# A nanobody against a plant Ptta/En/Spm transposase

The target is a plant Ptta/En/Spm transposase from Rosoideae incertae sedis, possibly a single domain of it: MDSEEENHATEDDLPSDEKKGRGPTLMSDIIHGRSKGARMEVTYNKKGQPIGLGGKRLATFIGVMARTTIPITYETWPAVKNSLKEMIWSMVQKSFIVDPRSKKDVLSSAGRKWKSFKSTLTTKYILKYKDRRSLLKKKPEEYEFITQPEWEAFVKSRLTPEFLEIHEDHSRRRALNEYDHRMSRKGYANLEEELVSRFLV

The starting binder is a nanobody (VHH): QVQLVESGGGLVQAGGTLKLSCAASGSRESIRYLAWYRQAPGKQRELVASILSMNDTYYADSVKGRFTISKDNAENTLYLRMNSLKPEDTAVYYCKARMYSDDKYEKYWGQGTQVTVSS

The predicted pose of the binder on its target:
Amino acid sequence: MDSEEENHATEDDLPSDEKKGRGPTLMSDIIHGRSKGARMEVTYNKKGQPIGLGGKRLATFIGVMARTTIPITYETWPAVKNSLKEMIWSMVQKSFIVDPRSKKDVLSSAGRKWKSFKSTLTTKYILKYKDRRSLLKKKPEEYEFITQPEWEAFVKSRLTPEFLEIHEDHSRRRALNEYDHRMSRKGYANLEEELVSRFLV
Amino acid sequence: QVQLVESGGGLVQAGGTLKLSCAASGSRESIRYLAWYRQAPGKQRELVASILSMNDTYYADSVKGRFTISKDNAENTLYLRMNSLKPEDTAVYYCKARMYSDDKYEKYWGQGTQVTVSS
Repeated sequence: MDSEEENHATEDDLPSDEKKGRGPTLMSDIIHGRSKGARMEVTYNKKGQPIGLGGKRLATFIGVMARTTIPITYETWPAVKNSLKEMIWSMVQKSFIVDPRSKKDVLSSAGRKWKSFKSTLTTKYILKYKDRRSLLKKKPEEYEFITQPEWEAFVKSRLTPEFLEIHEDHSRRRALNEYDHRMSRKGYANLEEELVSRFLV
Repeated sequence: QVQLVESGGGLVQAGGTLKLSCAASGSRESIRYLAWYRQAPGKQRELVASILSMNDTYYADSVKGRFTISKDNAENTLYLRMNSLKPEDTAVYYCKARMYSDDKYEKYWGQGTQVTVSS
């Protein structure tokens, strides 16, 4: 560790083989970029919506940051501490070159993705196993960032009579609307993605 | 492209100390979970300790108070300092990371380092 000379690009920086831009300078640029979190540029359409590869990667990144930063035990997005929302914004800025005016849209996207994640946990990992309560004690292995106390509190909140009644009503309404929505998306899937996520309500 | 390499394992007498290292190469831009797991012969791999993205730490009950997990962001390295080692700690120790790298949020495992505690 102390012997590795981490800033000492001795073997990795040696220009033993290149006149084509490989060598100490190239290695230093790569390490420096990685160290500073080389940022992907985001392009926007005329409506101010992220597009292209940068837009798609931003959307995925926001989802990961939201679910790994915001405890699932918060009841609603407005209740989430502002410091956590600022942290998501800060992480976006560290990994992407984004228009500062897009902060509200980024955090709105984070909220939607966080809520969608909680819904997924509820349907796929809790309600599916409500009759086998012993299987609910251990948190899902895939989501290591969820603490065991957090998981236990979340499961308890999703198995209250109040929640179960609301969930059954919500599921009934979704089933009635999902057919119409899928017909629309099926016919215009590419167009809907082009018209942008924030246009989708 | 991301690689995790463990080191620091070996043979130690009961009561001894070891410090495991896990060096990450490739990218560290969005590490969201770092952990040490171990697997003794004939047993399932188990979580030993973890560091979450908000620097919260977790320790299995069997190691709490004896082991310390830490990280060095400048060296891109995860550590496990193991004090007061017992024969029951004998296992292959694995480093695990969850991170966003190269347009993917993936999990990565090291190949493991053997820790053997003699009585």

The site combines a helical face, including target R57, F61, V64, M65, T68 and M87, with a loop carrying E142, E144 and F145. Binder R32, M54, Y100, D103 and Y105 meet the helices, while Y33, L52, K96 and R98 meet the loop. Numbering is sequential along each chain and follows no antibody scheme.

All structures and outcomes here are computed from predicted interfaces, not measured. Each variant is built on and compared with the reference, the best design so far.

## The helical face and its rim

R32H + Y100N + D103F is disfavored by the calculation. In the reference, binder R32 lies against target M65, T68 and M91 and hydrogen-bonds to T68 and T69. Y100 covers target T60 and F61, and D103 forms a salt bridge with target R57. The variant cannot be placed reliably, so its contacts are unknown and no single edit can be blamed.

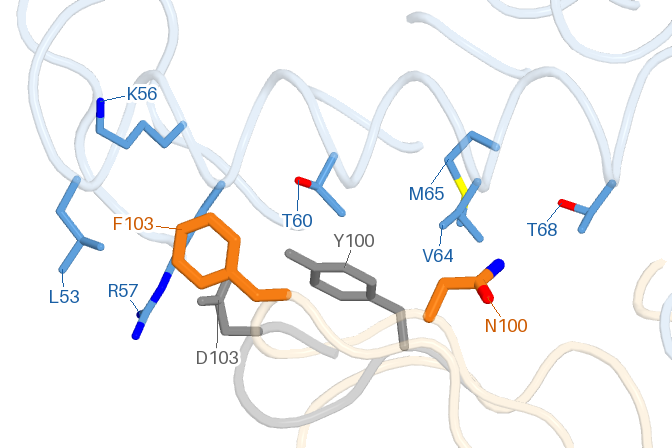
D103F and Y100N overlaid on the reference pose near target R57, T60 and V64, with old side chains gray, new ones orange and target residues blue. Only one of the repeated predictions is pictured each time, with dashes for its possible hydrogen bonds; the text counts only contacts that most of the models share.

The calculation disfavors Y33H + Y100F, again without a dependable pose. Histidine shrinks the ring that rests on target E144, and phenylalanine lacks the hydroxyl of binder Y100, a residue that hydrogen-bonds to the target R57 backbone. Either loss could matter.

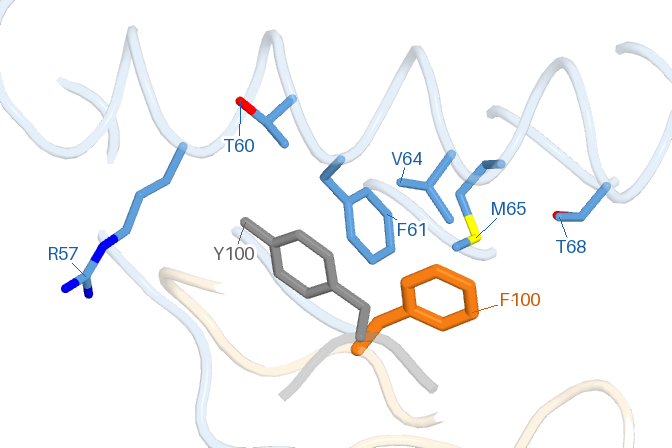
Y100F overlaid on the reference pose beside target R57, T60 and F61.

S53I is strongly favored. In CDR2, serine only grazes target T68, whereas isoleucine settles against T69 as the pose shifts. A branched, nonpolar side chain plausibly suits threonine's methyl group, though the repositioning may contribute too. This variant becomes the reference.

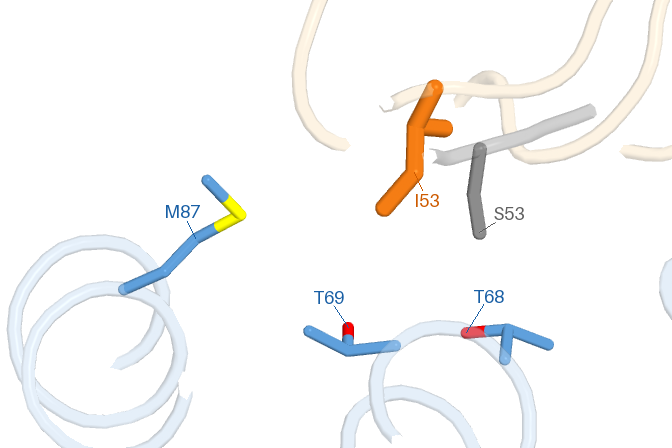
S53I near target T68, T69 and M87, with the old binder overlaid on the new pose.

E29D + Y58D + D103N is disfavored. Binder positions 29 and 103 still touch target K94 and R57, respectively, but lose their salt bridges: aspartate has less reach than glutamate, and asparagine has no charge. Position 58 makes no lasting contact in either form. The lost charge pairs are a plausible cost.

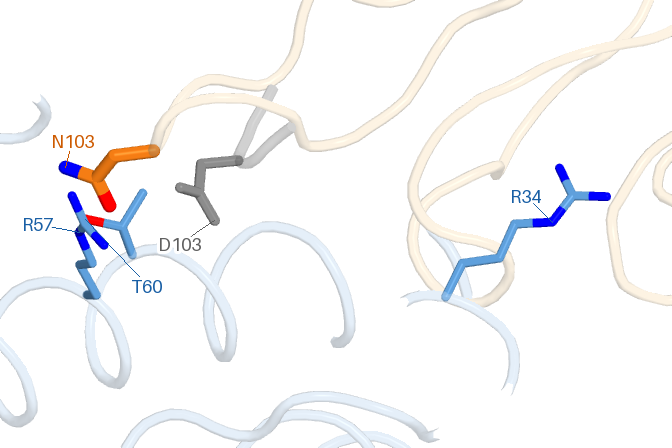
D103N beside target R34, R57 and T60.

## Around the E144 loop

With Y33R + D102N, the calculation turns strongly against the design. Arginine might seem a natural partner for target E144, but it replaces a flat ring resting there, and binder K96 and R98 already supply positive charge. Binder D102 has no regular partner to lose. No reliable pose emerges to check this reading.

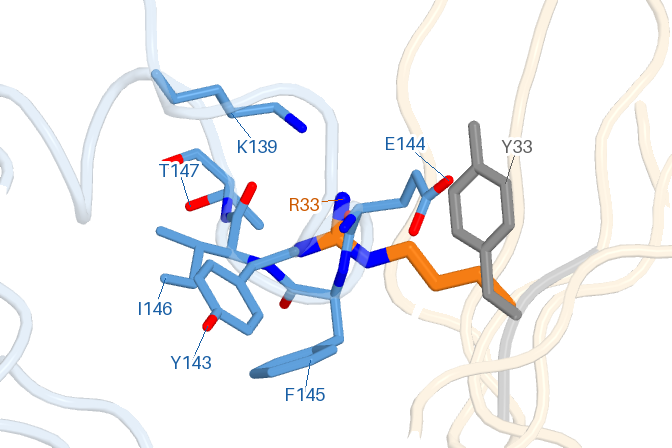
Y33R overlaid on the reference pose near target Y143, E144 and F145.

R28K + Y33L is also strongly disfavored and leaves the placement uncertain. Binder R28 has no stable contact, and lysine preserves its charge, so suspicion falls on the loss of Y33. Leucine may be a poor substitute for an aromatic ring against target E144.

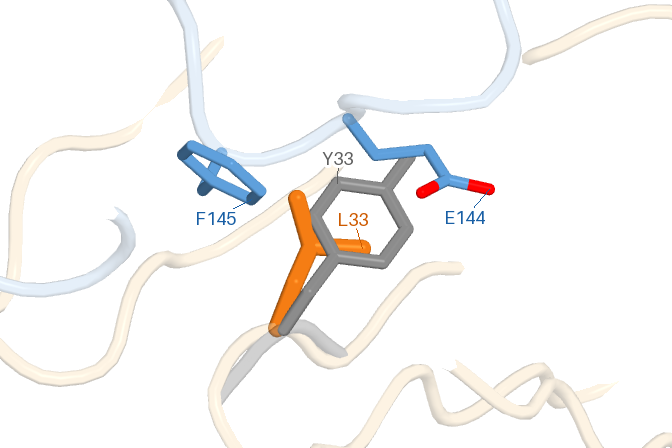
Y33L overlaid on the reference pose beside target E144 and F145.

The calculation favors D56R + D103N. Binder D56 has no steady partner, but the long, positive arginine forms a salt bridge with target E150, and the shifted pose brings binder Y58 onto target P149. N103 keeps touching target R57 without the salt bridge. Since D103N also appears in a disfavored variant, R56 is the likelier source of the gain. Both edits are carried forward.

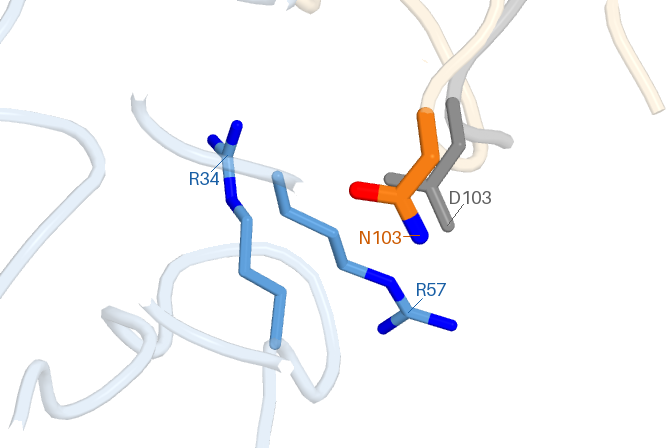
D103N near target R34 and R57.

R28K + L52T + Y105F is strongly disfavored. Binder position 28 stays out of contact. Leucine 52 spans target F145 and T147, while the smaller, more polar threonine keeps only F145. Binder F105 retains target V64 and T68 and adds F145, and other contacts appear as the pose moves. Thinner packing at 52 may hurt, but the contacts do not explain so large a drop.

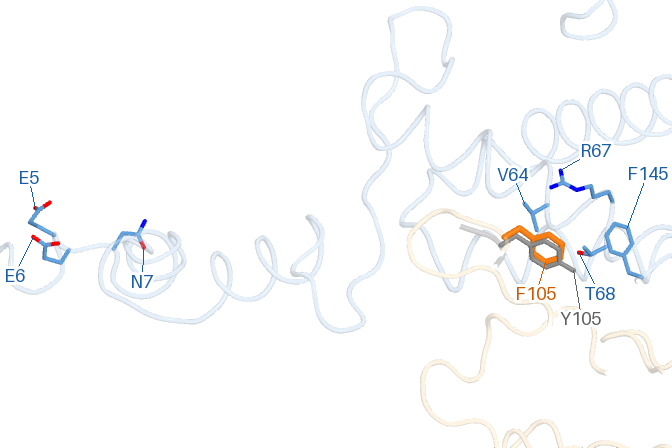
Y105F among target V64, R67, T68 and F145.

I53S + R98I + Y105M is favored by the calculation. The restored serine now touches target T69 and hydrogen-bonds to its backbone, so isoleucine is not the only way to engage that residue. Binder I98 still rests on target E144, and K107 supplies a salt bridge in place of R98's. M105 keeps target V64 but releases T68. Binder R56 also reaches target P71, and Y100 reaches M65. The gain may lie in this overall reseating, and all three edits enter the reference.

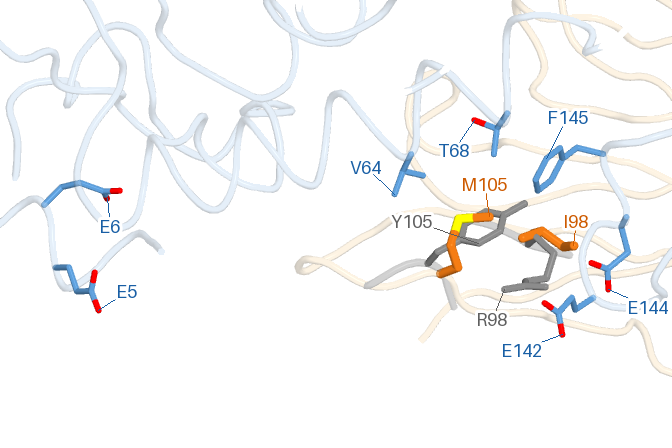
Y105M and R98I near target V64, T68, E144 and F145.

## CDR2, from the helices to P149

The calculation strongly disfavors M54Y + Y58F + Y100L. Flexible M54 fits against target L84 and M87; the bulkier tyrosine trades L84 for T69, and binder S53 loses its hold on T69. F58 preserves the packing on target T147 and P149. L100 keeps target F61 and V64 but misses M65. Poorer fit on the helices is the likely problem.

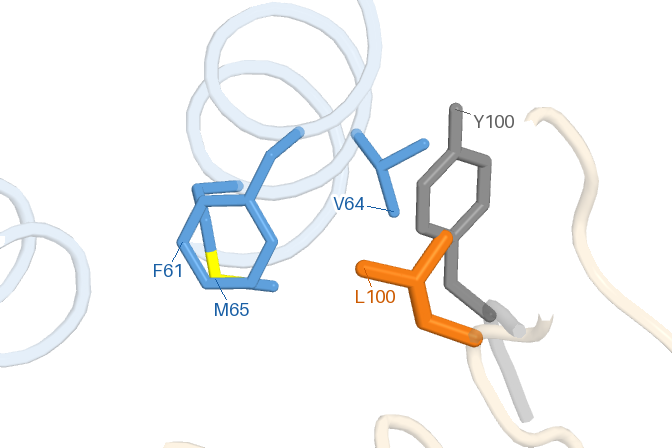
Y100L against target F61, V64 and M65, with the old binder overlaid on the new pose.

S53I + M54G + Y58D leaves the calculation about unchanged. Glycine gives up target L84 and M87, but binder I53 picks up M87 while losing serine's hydrogen bond to T69. D58 keeps target T147 and exchanges P149 packing for a hydrogen bond to the Q148 backbone. Binder R56 gains a bond to the target F145 backbone, and M105 leaves V64. These trades seem to cancel, and the reference stays.

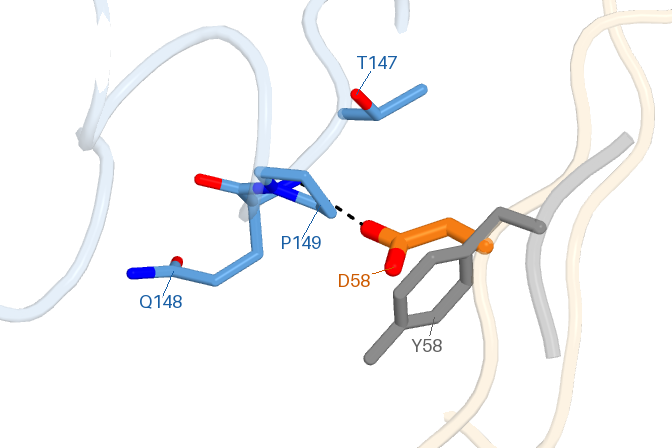
Y58D beside target T147, Q148 and P149.

Y33H + R56I + Y58T is strongly disfavored, with no trustworthy pose. The edits remove the tyrosine on target E144, the arginine that touches P71 and pairs with E150, and the ring over T147 and P149. Weakening so much of one flank may leave the binder poorly anchored.

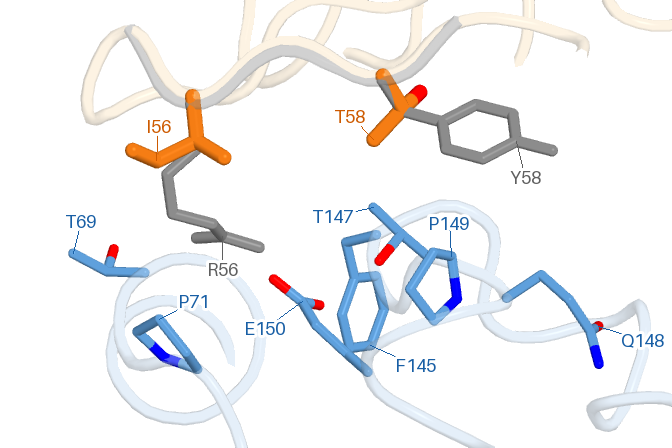
R56I and Y58T overlaid on the reference pose near target P71, T147, P149 and E150.

## CDR1 and the patch at F61 and V64

S30L + M105L is favored. Binder S30 makes no consistent contact, whereas leucine reaches target F61, a good chemical match for a nonpolar side chain. L105 touches target V64 as methionine does. The pose adjusts, adding contact between binder N103 and target T60 and a hydrogen bond from binder K107 to the target E142 backbone. Covering F61 is an appealing explanation, although it is not isolated. Both leucines join the reference.

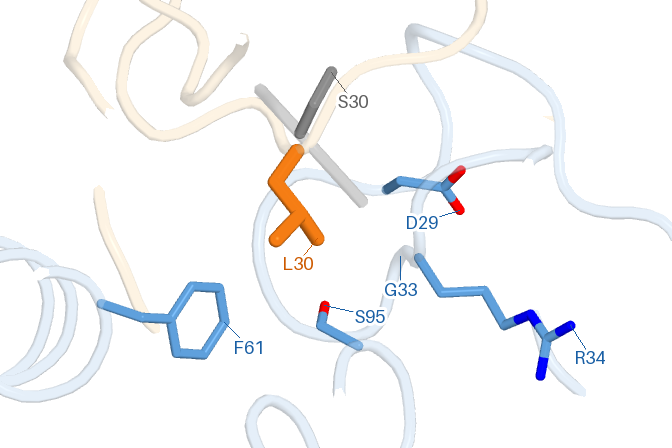
S30L near target R34, F61 and S95, with the old binder overlaid on the new pose.

The calculation comes out strongly against Y33S + R56T + Y100F. The binder adopts a different pose, in which the short S33 and T56 lose the contacts with target E144, P71 and E150. F100 still covers target F61, V64 and M65, which points toward the other two edits as the main cost.

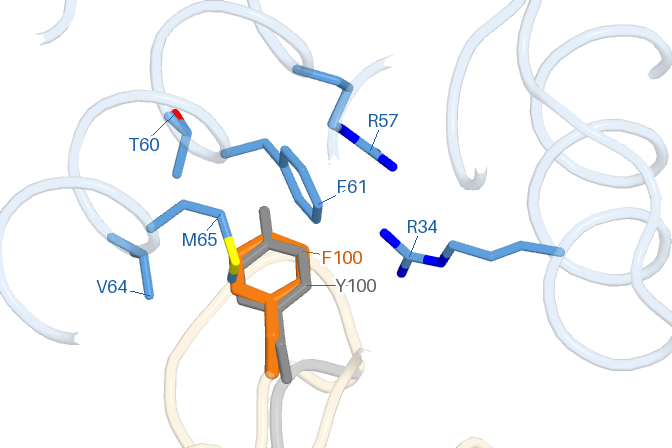
Y100F beside target F61, V64 and M65.

R28I + L52V is roughly neutral. Binder R28 only brushes target R34, and isoleucine finds no partner. V52 keeps target F145 but loses T147. Binder S53 moves its hydrogen bond from the backbone of target T69 to that of T68, M54 leaves target L84, and R56 and Y58 gain contacts along the loop. These changes apparently balance, and neither edit is kept.

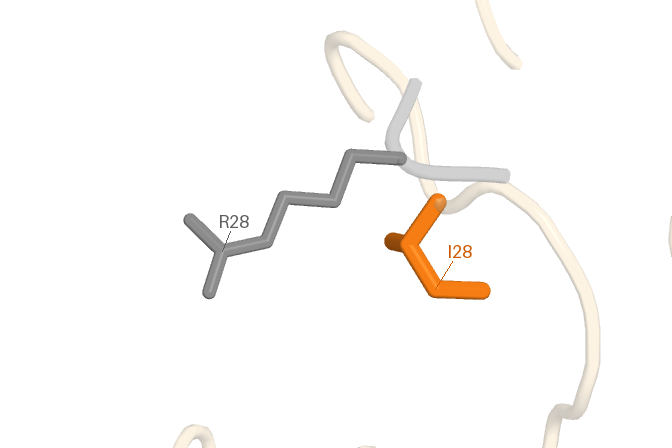
R28I, with the old binder overlaid on the new pose and no target residue close enough to draw.

R28G + I98V is neither favored nor disfavored to any clear degree. In place of arginine's glancing contact, glycine forms backbone-to-backbone hydrogen bonds with target G33 and R34. Binder V98 rests on target E144 as isoleucine does. The new bonds bring no evident net gain, so the reference holds.

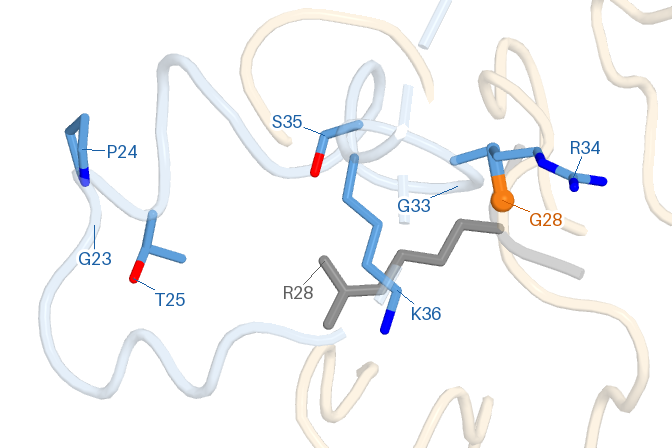
R28G near target G33, R34 and S35.

I31L + L105F is disfavored by the calculation. Binder position 31 loses a faint contact with target D29. Phenylalanine at 105 extends beyond target V64 to T68 and F145, but the binder takes a different pose. As with the earlier F105 variant, broader contact accompanies a poorer outcome, perhaps because the ring disturbs the seating elsewhere.

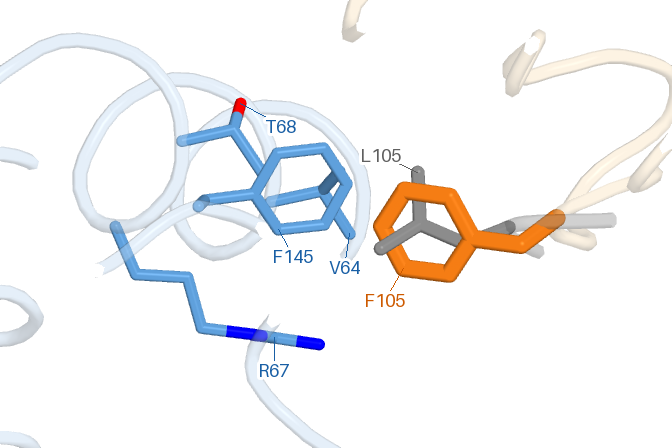
L105F among target V64, R67, T68 and F145.

## The whole interface

The best design carries S30L + D56R + R98I + D103N + Y105L, with position 53 back at serine. It is strongly favored over the start, and its interface is predicted with confidence.

Its sequence is: QVQLVESGGGLVQAGGTLKLSCAASGSRELIRYLAWYRQAPGKQRELVASILSMNRTYYADSVKGRFTISKDNAENTLYLRMNSLKPEDTAVYYCKAIMYSDNKLEKYWGQGTQVTVSS

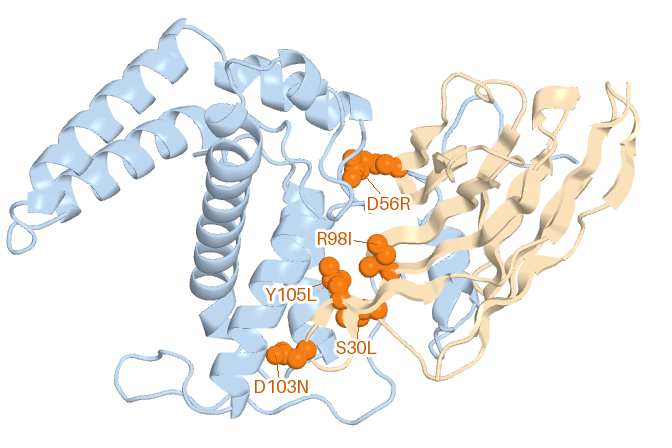
The final complex, with the target pale blue, the binder pale orange and side chains that differ from the start as orange spheres.

On the helices, the predictions favor nonpolar coverage: binder L30 on target F61, Y100 across F61, V64 and M65, L105 on V64, and M54 on L84 and M87. Binder R32 combines packing with hydrogen bonds to target T68 and T69, while position 53 can meet T69 with serine or isoleucine. Neutral N103 suffices beside target R57.

Along the loop, they favor Y33 and a branched aliphatic residue at 98 against target E144, with K96 and K107 supplying positive charge. Binder R56 pairs with target E150, leucine or valine at 52 covers F145, and Y58 lies over T147 and P149. Position 28 appears to matter little.

The predictions argue against replacing Y33, Y100 or R56, or placing phenylalanine at 105. Every such variant is disfavored, though each carries other edits, so these cautions remain inferences.